# A nanobody against a strand and its neighbouring loops in a Vagococcus DUF2187 protein

A polar patch is an awkward thing to bind, because every amide, hydroxyl or carboxylate that gets buried gives up water and needs a partner in return. That was the problem on this DUF2187 domain-containing protein from Vagococcus, where the site mixed such groups with a few hydrophobic side chains across a strand and nearby loops. All structures and binding outcomes here were computed, and none was measured.

Target sequence: MISKNKKLITGTISEIFTNIPETKQRINNAKTAVIKYEIDNQVCYSQNRINVSINSQVGDSIEIYYEIDNVTKVYKKIL

Starting nanobody: EVQLVESGGGLVQAGGSLRLSCVASGIPIISNVMAWYRQPPGNERDWVATIMNENTSYADSVKGRFTVSRDNAKNTLYLQMNSLEPEDTATYYCWDNRHRIWGQGTLVTVSS

Co-folded model of the target and the binder:
Amino acid sequence: MISKNKKLITGTISEIFTNIPETKQRINNAKTAVIKYEIDNQVCYSQNRINVSINSQVGDSIEIYYEIDNVTKVYKKIL
Amino acid sequence: EVQLVESGGGLVQAGGSLRLSCVASGIPIISNVMAWYRQPPGNERDWVATIMNENTSYADSVKGRFTVSRDNAKNTLYLQMNSLEPEDTATYYCWDNRHRIWGQGTLVTVSS
């Protein structure tokens, strides 16, 4: 697997989705979110969703990484 | 209303070139992060290229062969595809990241 160059940025939760899979029990971090952030004063929304806390709300700040070579691809900061 | 309409797809032989266009209406695209994605038959939609201001980025599989650009006066995003390979066969989609809007797609088929 080729490692991707990433950069840390603070974004905000723009939209939250609740995952209720037909065959799965409820689990921690059942919510996923689209993140809004700015790079050089340009508004970006993450193309992919990332897991967020069950207590997360739209408007909450969240630290993420974005790929330098695909700036709308994001990853949750782990600890 | 923001609307994106792609065009320029078609059948081309390997080694050939195509230029795709994406005409945006309802808002100027000059301030928007814009991208091209493609969906090969039976597969997921994959990122191809992004333009943010003057900066462009490309998936490794197309780097050196594809060029994304825009013409702000025509409110149009372009994808120049050179040295096409059969693996480039896909429906190509324009994406306005700021408004989170997809176009309808244009089919590119590359024959060997």

Numbering runs sequentially along each chain, with no antibody scheme applied.

In the starting model, the binder's CDR2 placed Met52 and Asn53 against target Gln42, and Ser57 against target Asp69. In CDR3, Asn97 hydrogen-bonded to the backbone of target Tyr45, Arg98 lay on target Val43, and Arg100 formed a salt bridge with target Glu15. Framework residues Tyr37 and Trp47 rested on the target's Gln47 and Asn70, respectively. Every swap was made in the binder, on the best design so far, which I call the current lead.

## CDR2 and the target's Gln42

N53Y with S57R gave what was likely a better binder than the starting design. Asn53 had hydrogen-bonded to target Gln42; the longer tyrosine still lay against that residue but reached the backbone of target Asp40. Arg57 turned a simple contact with target Asp69 into a salt bridge, and binder Trp95 settled onto target Gln47. Either swap could have helped, and both went into the current lead.

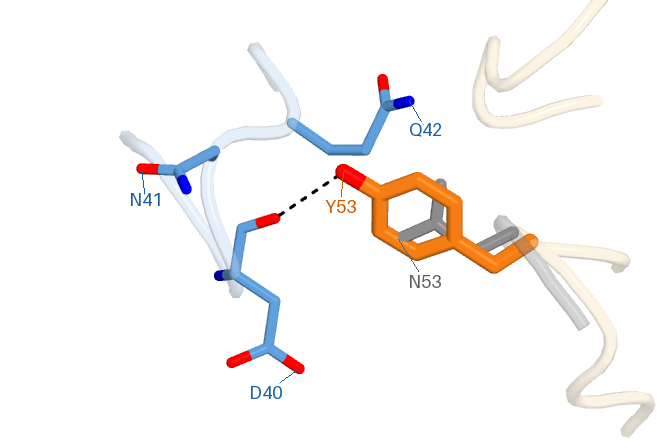
N53Y beside target Asp40, Asn41 and Gln42, with the old side chain in gray, the new one in orange and target residues in blue. In every panel, a dashed line is a polar contact in that particular model; the description keeps to bonds found in a majority of the models.

Relative to that lead, Y53N with R98K probably bound about the same. Asn53 recovered its hydrogen bond to target Gln42, while Lys98 left target Val43 and only grazed Tyr45. Unless the effects cancelled, neither the tyrosine ring nor Arg98 mattered much. The lead stayed as it was.

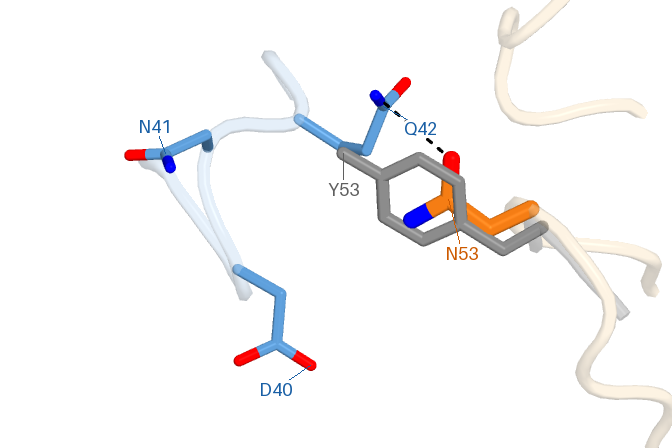
Y53N with target Asp40, Asn41 and Gln42.

## CDR3 and CDR1 along the target strand

Next came N97L with R100G, and predicted affinity worsened sharply. The model could not place this variant reliably, so only the old contacts offered clues. Leucine had no side-chain group to replace Asn97's hydrogen bond to the target Tyr45 backbone, and glycine could supply neither Arg100's salt bridge to target Glu15 nor its contacts with Val34 and Tyr45.

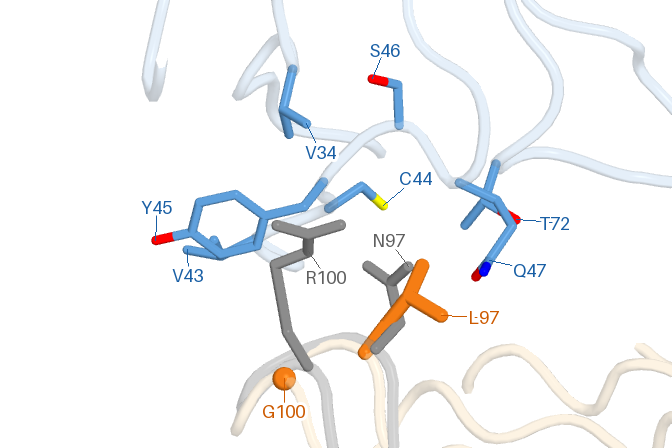
N97L and R100G laid onto the earlier design's pose, with target Val34, Tyr45 and Thr72 among the residues drawn.

After N32S with N97L, modelled binding moved steeply downward, again without a dependable pose. Asn32, in CDR1, had only brushed target Gln42, and this time Arg100 was intact. Suspicion therefore fell on the shared leucine, which would have set hydrocarbon against a polar backbone.

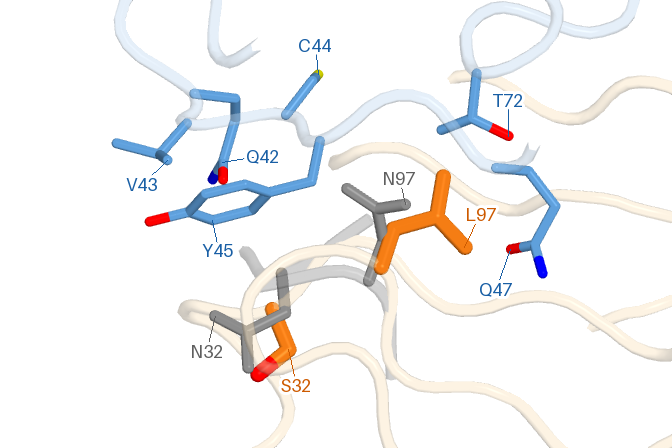
N97L and N32S laid onto the earlier design's pose, near target Gln42 to Tyr45, Gln47 and Thr72.

A variant carrying V33Q and R98K was expected to underperform the lead by a wide margin. Its placement on the target was uncertain. Lys98 had been tolerated before, which pointed to Gln33. Val33 had sat lightly among target Gln42, Cys44, Val71 and Thr72, where a longer, polar side chain may not have fitted.

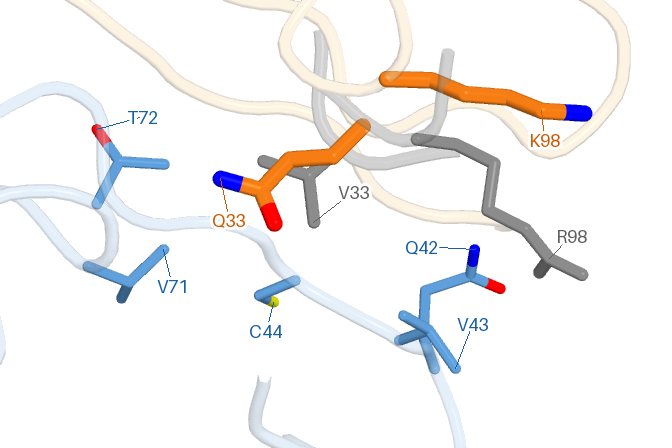
V33Q and R98K with target Gln42, Val43, Cys44, Val71 and Thr72.

## The CDR loops around Gln42 and Tyr45

I30S, Y53T and R98K together made a likely better binder than the lead. Thr53 gave up the tyrosine's reach to target Asp40 and hydrogen-bonded to Gln42 through both backbone and side chain, a plausible advantage for a short hydroxyl residue beside an amide. Position 30 made no lasting contact before or after, and Lys98 again traded target Val43 for a light touch on Tyr45.

Both binder arginines also changed partners, dropping their salt bridges for backbone hydrogen bonds, Arg57 to target Ile68 and Arg100 to target Ser46. The gain came even though binder Asp60 now lay near the like-charged target Asp69. No swap could be credited alone, and all three were carried forward.

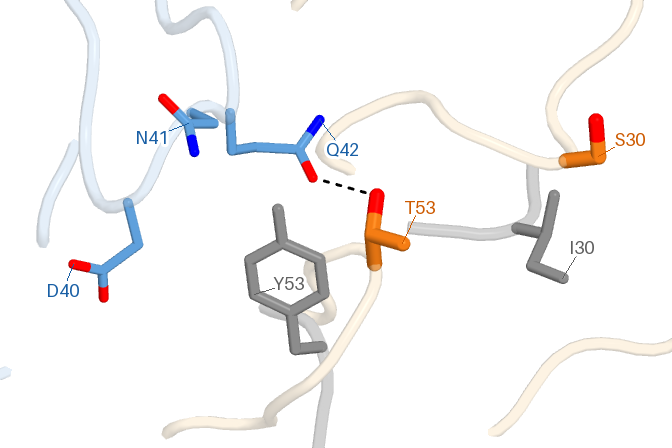
Y53T and I30S, with target Asp40, Asn41 and Gln42.

Against this new lead, W95Q with N97G probably bound far worse. No trustworthy complex emerged. Trp95 had both covered and hydrogen-bonded to target Gln47, and glutamine offered much less surface, while glycine removed the side chain that had engaged target Tyr45.

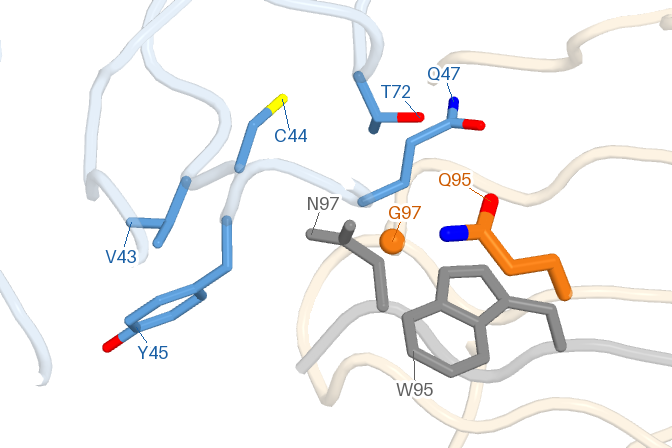
N97G and W95Q with target Val43, Cys44, Tyr45, Gln47 and Thr72.

The following variant combined R57L, W95H and N97T, and its predicted affinity fell a long way. The model settled on no clear arrangement. Leucine could not reproduce Arg57's bond to the target Ile68 backbone, histidine shrank the ring over target Gln47, and threonine put a branched side chain beside target Tyr45. Any of these could have been responsible.

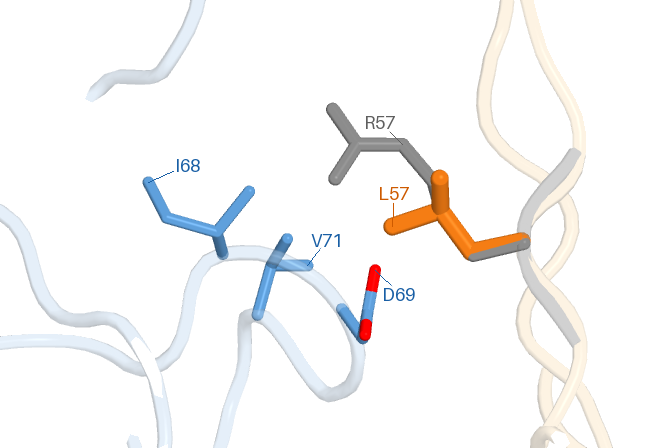
R57L laid onto the earlier design's pose, with target Ile68, Asp69 and Val71.

With N97R and K98Q, computed binding shifted strongly downward and the pose became unreliable. Lys98 had had little contact to lose, so the likelier cause was arginine. It can donate hydrogen bonds, but was probably too long for the space Asn97 occupied against the target strand.

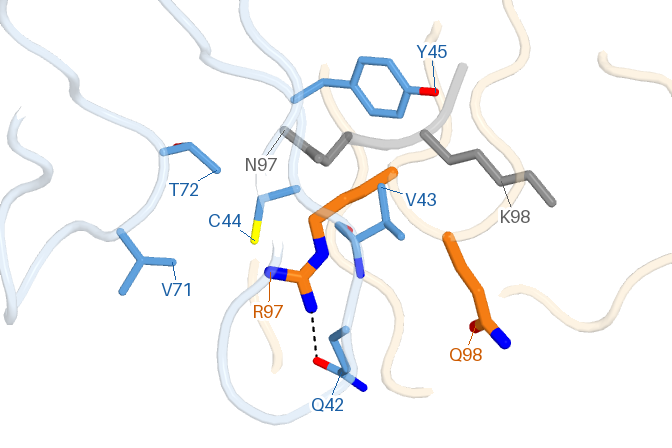
N97R and K98Q with target Gln42 to Tyr45, Val71 and Thr72.

Including M52Y and N97H was predicted to leave the binder well behind the lead. Here too the docking was indeterminate. Rigid rings replaced both the flexible methionine on target Ile39 and Gln42 and the compact amide at target Tyr45, so crowding was plausible at either place.

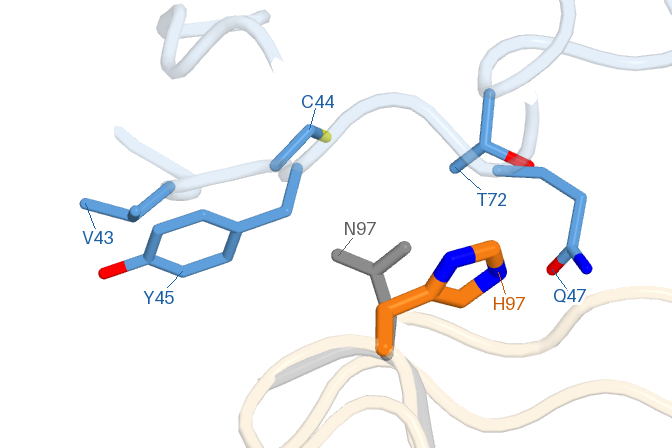
N97H laid onto the earlier design's pose, with target Val43, Cys44, Tyr45, Gln47 and Thr72.

T53A with R100G yielded a likely poorer binder, though one that still docked. Ala53 kept the backbone hydrogen bond to target Gln42 but lost the one from the hydroxyl. Gly100 surrendered Arg100's contact with target Val34 and its bonds to the Ser46 and Gln47 backbone. Binder Tyr37 also came off target Gln47, while Trp95 picked up target Thr72. That a pose survived Gly100 further implicated Leu97 in the earlier N97L and R100G variant.

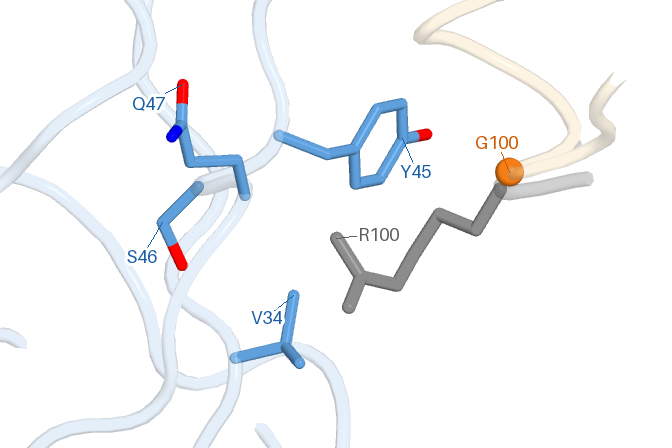
R100G with target Val34, Tyr45, Ser46 and Gln47.

Compared with the lead, the combination of S31Y, R57S and N97L probably bound much more weakly. It could not be positioned with any certainty. Ser31 had held target Gln42 through its backbone, which tyrosine might in principle have preserved, and Ser57 was probably too short to reach target Ile68. Still, Leu97 was the feature shared with earlier losses.

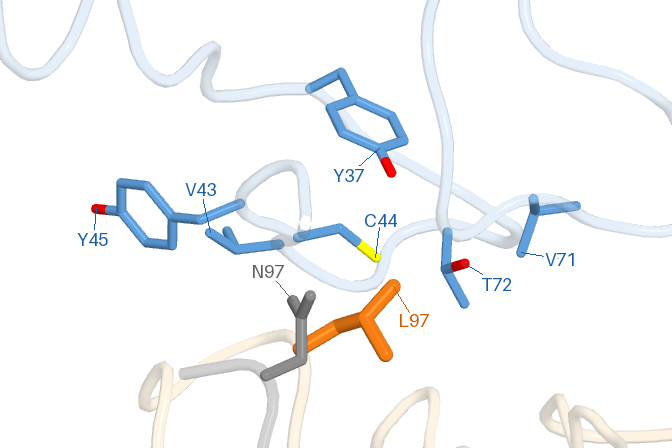
N97L with target Tyr37, Val43, Cys44, Tyr45, Val71 and Thr72.

For N97F with R100D, modelled affinity dropped heavily and no convincing pose was found. Phenylalanine brought bulk without a hydrogen-bonding group to the target Tyr45 backbone. Aspartate, short and negative, was poorly equipped to take over Arg100's bonds to the target backbone at Ser46 and Gln47.

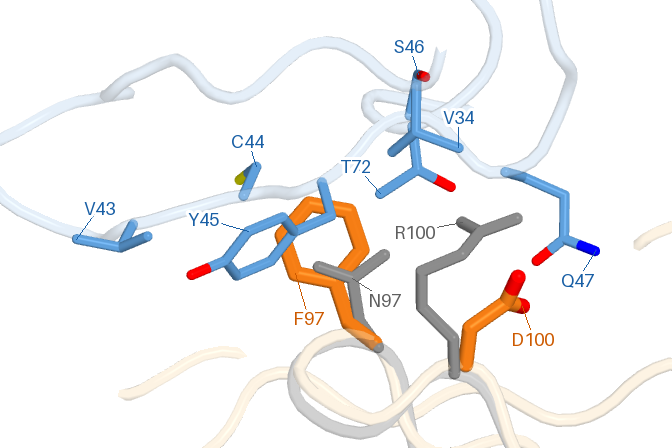
N97F and R100D laid onto the earlier design's pose, with target Val34, Val43 to Gln47 and Thr72.

## The target's Ile68 to Thr72 loop

Following S31A and R57W, predicted binding moved downward. Ala31 kept the backbone bond to target Gln42. Trp57 retained a hydrogen bond to the target Ile68 backbone and added contact with Asp69 and Val71, and Lys98 lay more fully on target Tyr45. However, framework Tyr37 left target Gln47 and Trp47 left target Asp69. The bulky indole may have levered the framework away, although Ala31 was not tested separately.

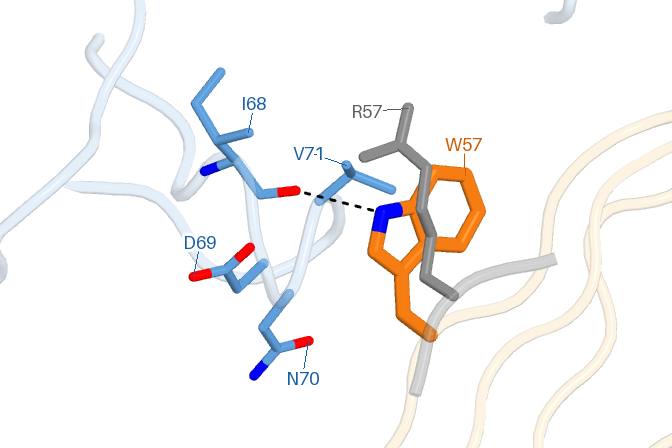
R57W with target Ile68, Asp69, Asn70 and Val71.

## CDR3 at the target's Tyr45 to Gln47

With N97S and R100K in place, the binder was expected to fall far short of the lead. Locally it looked attractive: Ser97 bonded to the target Tyr45 backbone and touched Cys44, while Lys100 left Val34 and Ser46 to lie on Tyr45 and form a salt bridge with Glu15. But binder Ser31, Val33 and Met52 all lost target Gln42, as Val33 moved to target Cys44 and binder Tyr37 bonded to target Asn70 and Thr72. The nanobody seemed to have slid along the site.

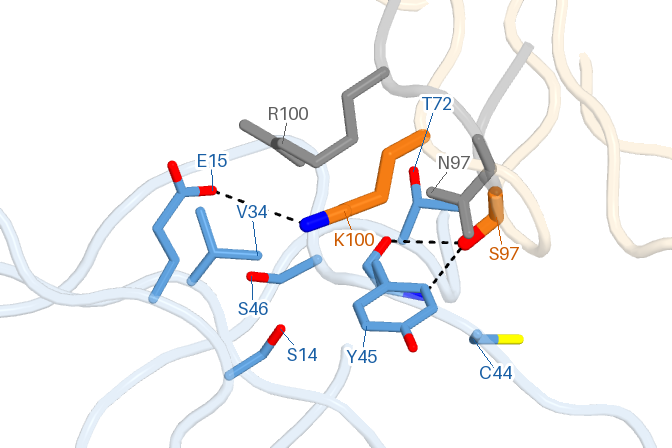
R100K and N97S, with target Glu15, Val34, Cys44 and Tyr45 among the residues drawn.

N97S with R100Q produced a likely better binder than the lead. Ser97 preserved the hydrogen bond to the target Tyr45 backbone with less bulk. Gln100 kept the contact with target Val34 and the bond to the Ser46 backbone, without Arg100's positive charge near target Arg49. Binder Trp95 spread onto target Ser46 and Thr72 and Lys98 onto Tyr45, though Met52 lost target Ile39.

This variant differed from the previous one only at position 100, so beside Ser97 the model strongly preferred glutamine to lysine, perhaps because it was not drawn towards target Glu15. Whether serine itself improved on asparagine remained open. Both swaps joined the current lead.

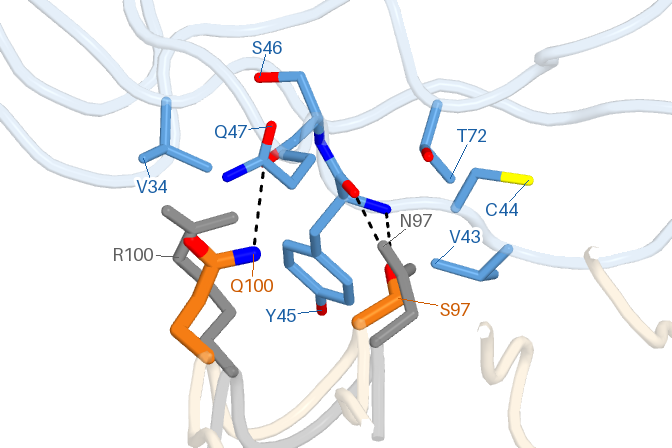
R100Q and N97S with target Val34, Val43 to Gln47 and Thr72.

Relative to that design, T53D with W95Y probably bound far worse. Asp53 kept a side-chain hydrogen bond to target Gln42 but lost the backbone one. Tyr95 stayed on target Gln47 and Thr72 and added bonds to the Tyr45 and Ser46 backbone. Yet binder Ser31 and Val33 let go of target Gln42, Arg57 released target Ile68, and binder Tyr37 again bonded to Asn70 and Thr72 of the target. This resembled the shift seen with Lys100, and either swap might have caused it.

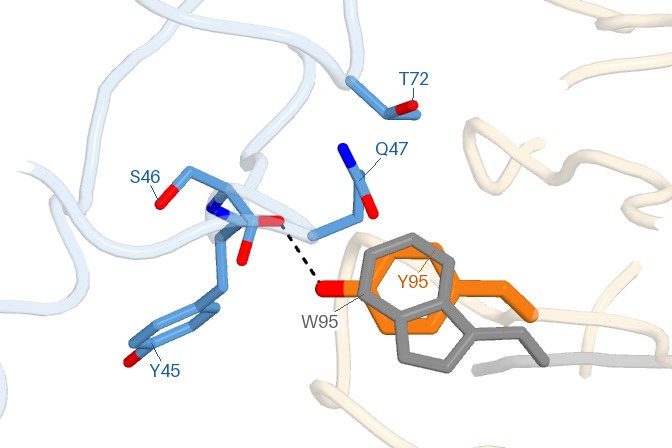
W95Y with target Tyr45, Ser46, Gln47 and Thr72.

## What the target asks of a binder

The best design overall was the N97S and R100Q variant, which differed from the start by I30S, N53T, S57R, N97S, R98K and R100Q. It was predicted to bind far better than the starting nanobody, with a confidently modelled interface.

Final sequence: EVQLVESGGGLVQAGGSLRLSCVASGIPISSNVMAWYRQPPGNERDWVATIMTENTRYADSVKGRFTVSRDNAKNTLYLQMNSLEPEDTATYYCWDSKHQIWGQGTLVTVSS

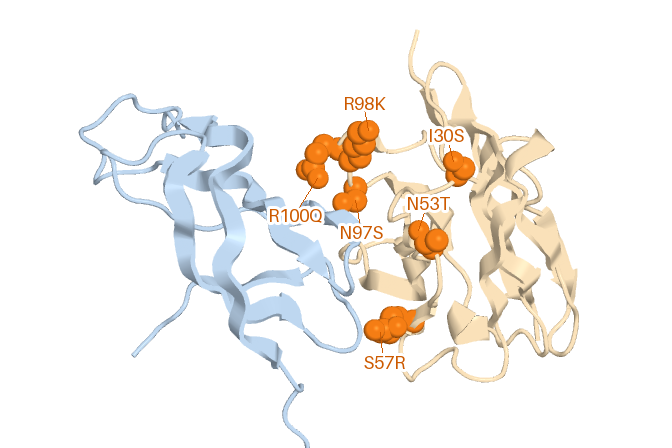
The final complex, with the target in pale blue, the binder in pale orange and side chains that differ from the start as orange spheres.

The predictions favored a binder that held target Gln42, the Tyr45 and Ser46 backbone, and Gln47 all at once. Gln42 was best served by the backbone of binder Ser31, by Val33 and Met52 alongside, and by a short, neutral hydrogen-bonding residue, threonine, at 53. The Tyr45 backbone suited a small polar side chain at binder position 97, serine or asparagine. At 100, neutral glutamine reached the Ser46 backbone while lying on Val34. Target Gln47 was covered by the binder's aromatic Trp95, Tyr37 and Trp102, and binder Arg57 and Trp47 held the loop around target Ile68 to Asn70.

The clearest thing to avoid was a large or hydrophobic residue at 97. Variants with glycine or threonine there, glutamine at 33 or a replacement for Trp95 also fared badly, though always in the company of other swaps. Salt bridges to target Glu15 and Asp69 were dispensable, and the predictions did not favor new contacts that came at the cost of the hold on Gln42 or Gln47.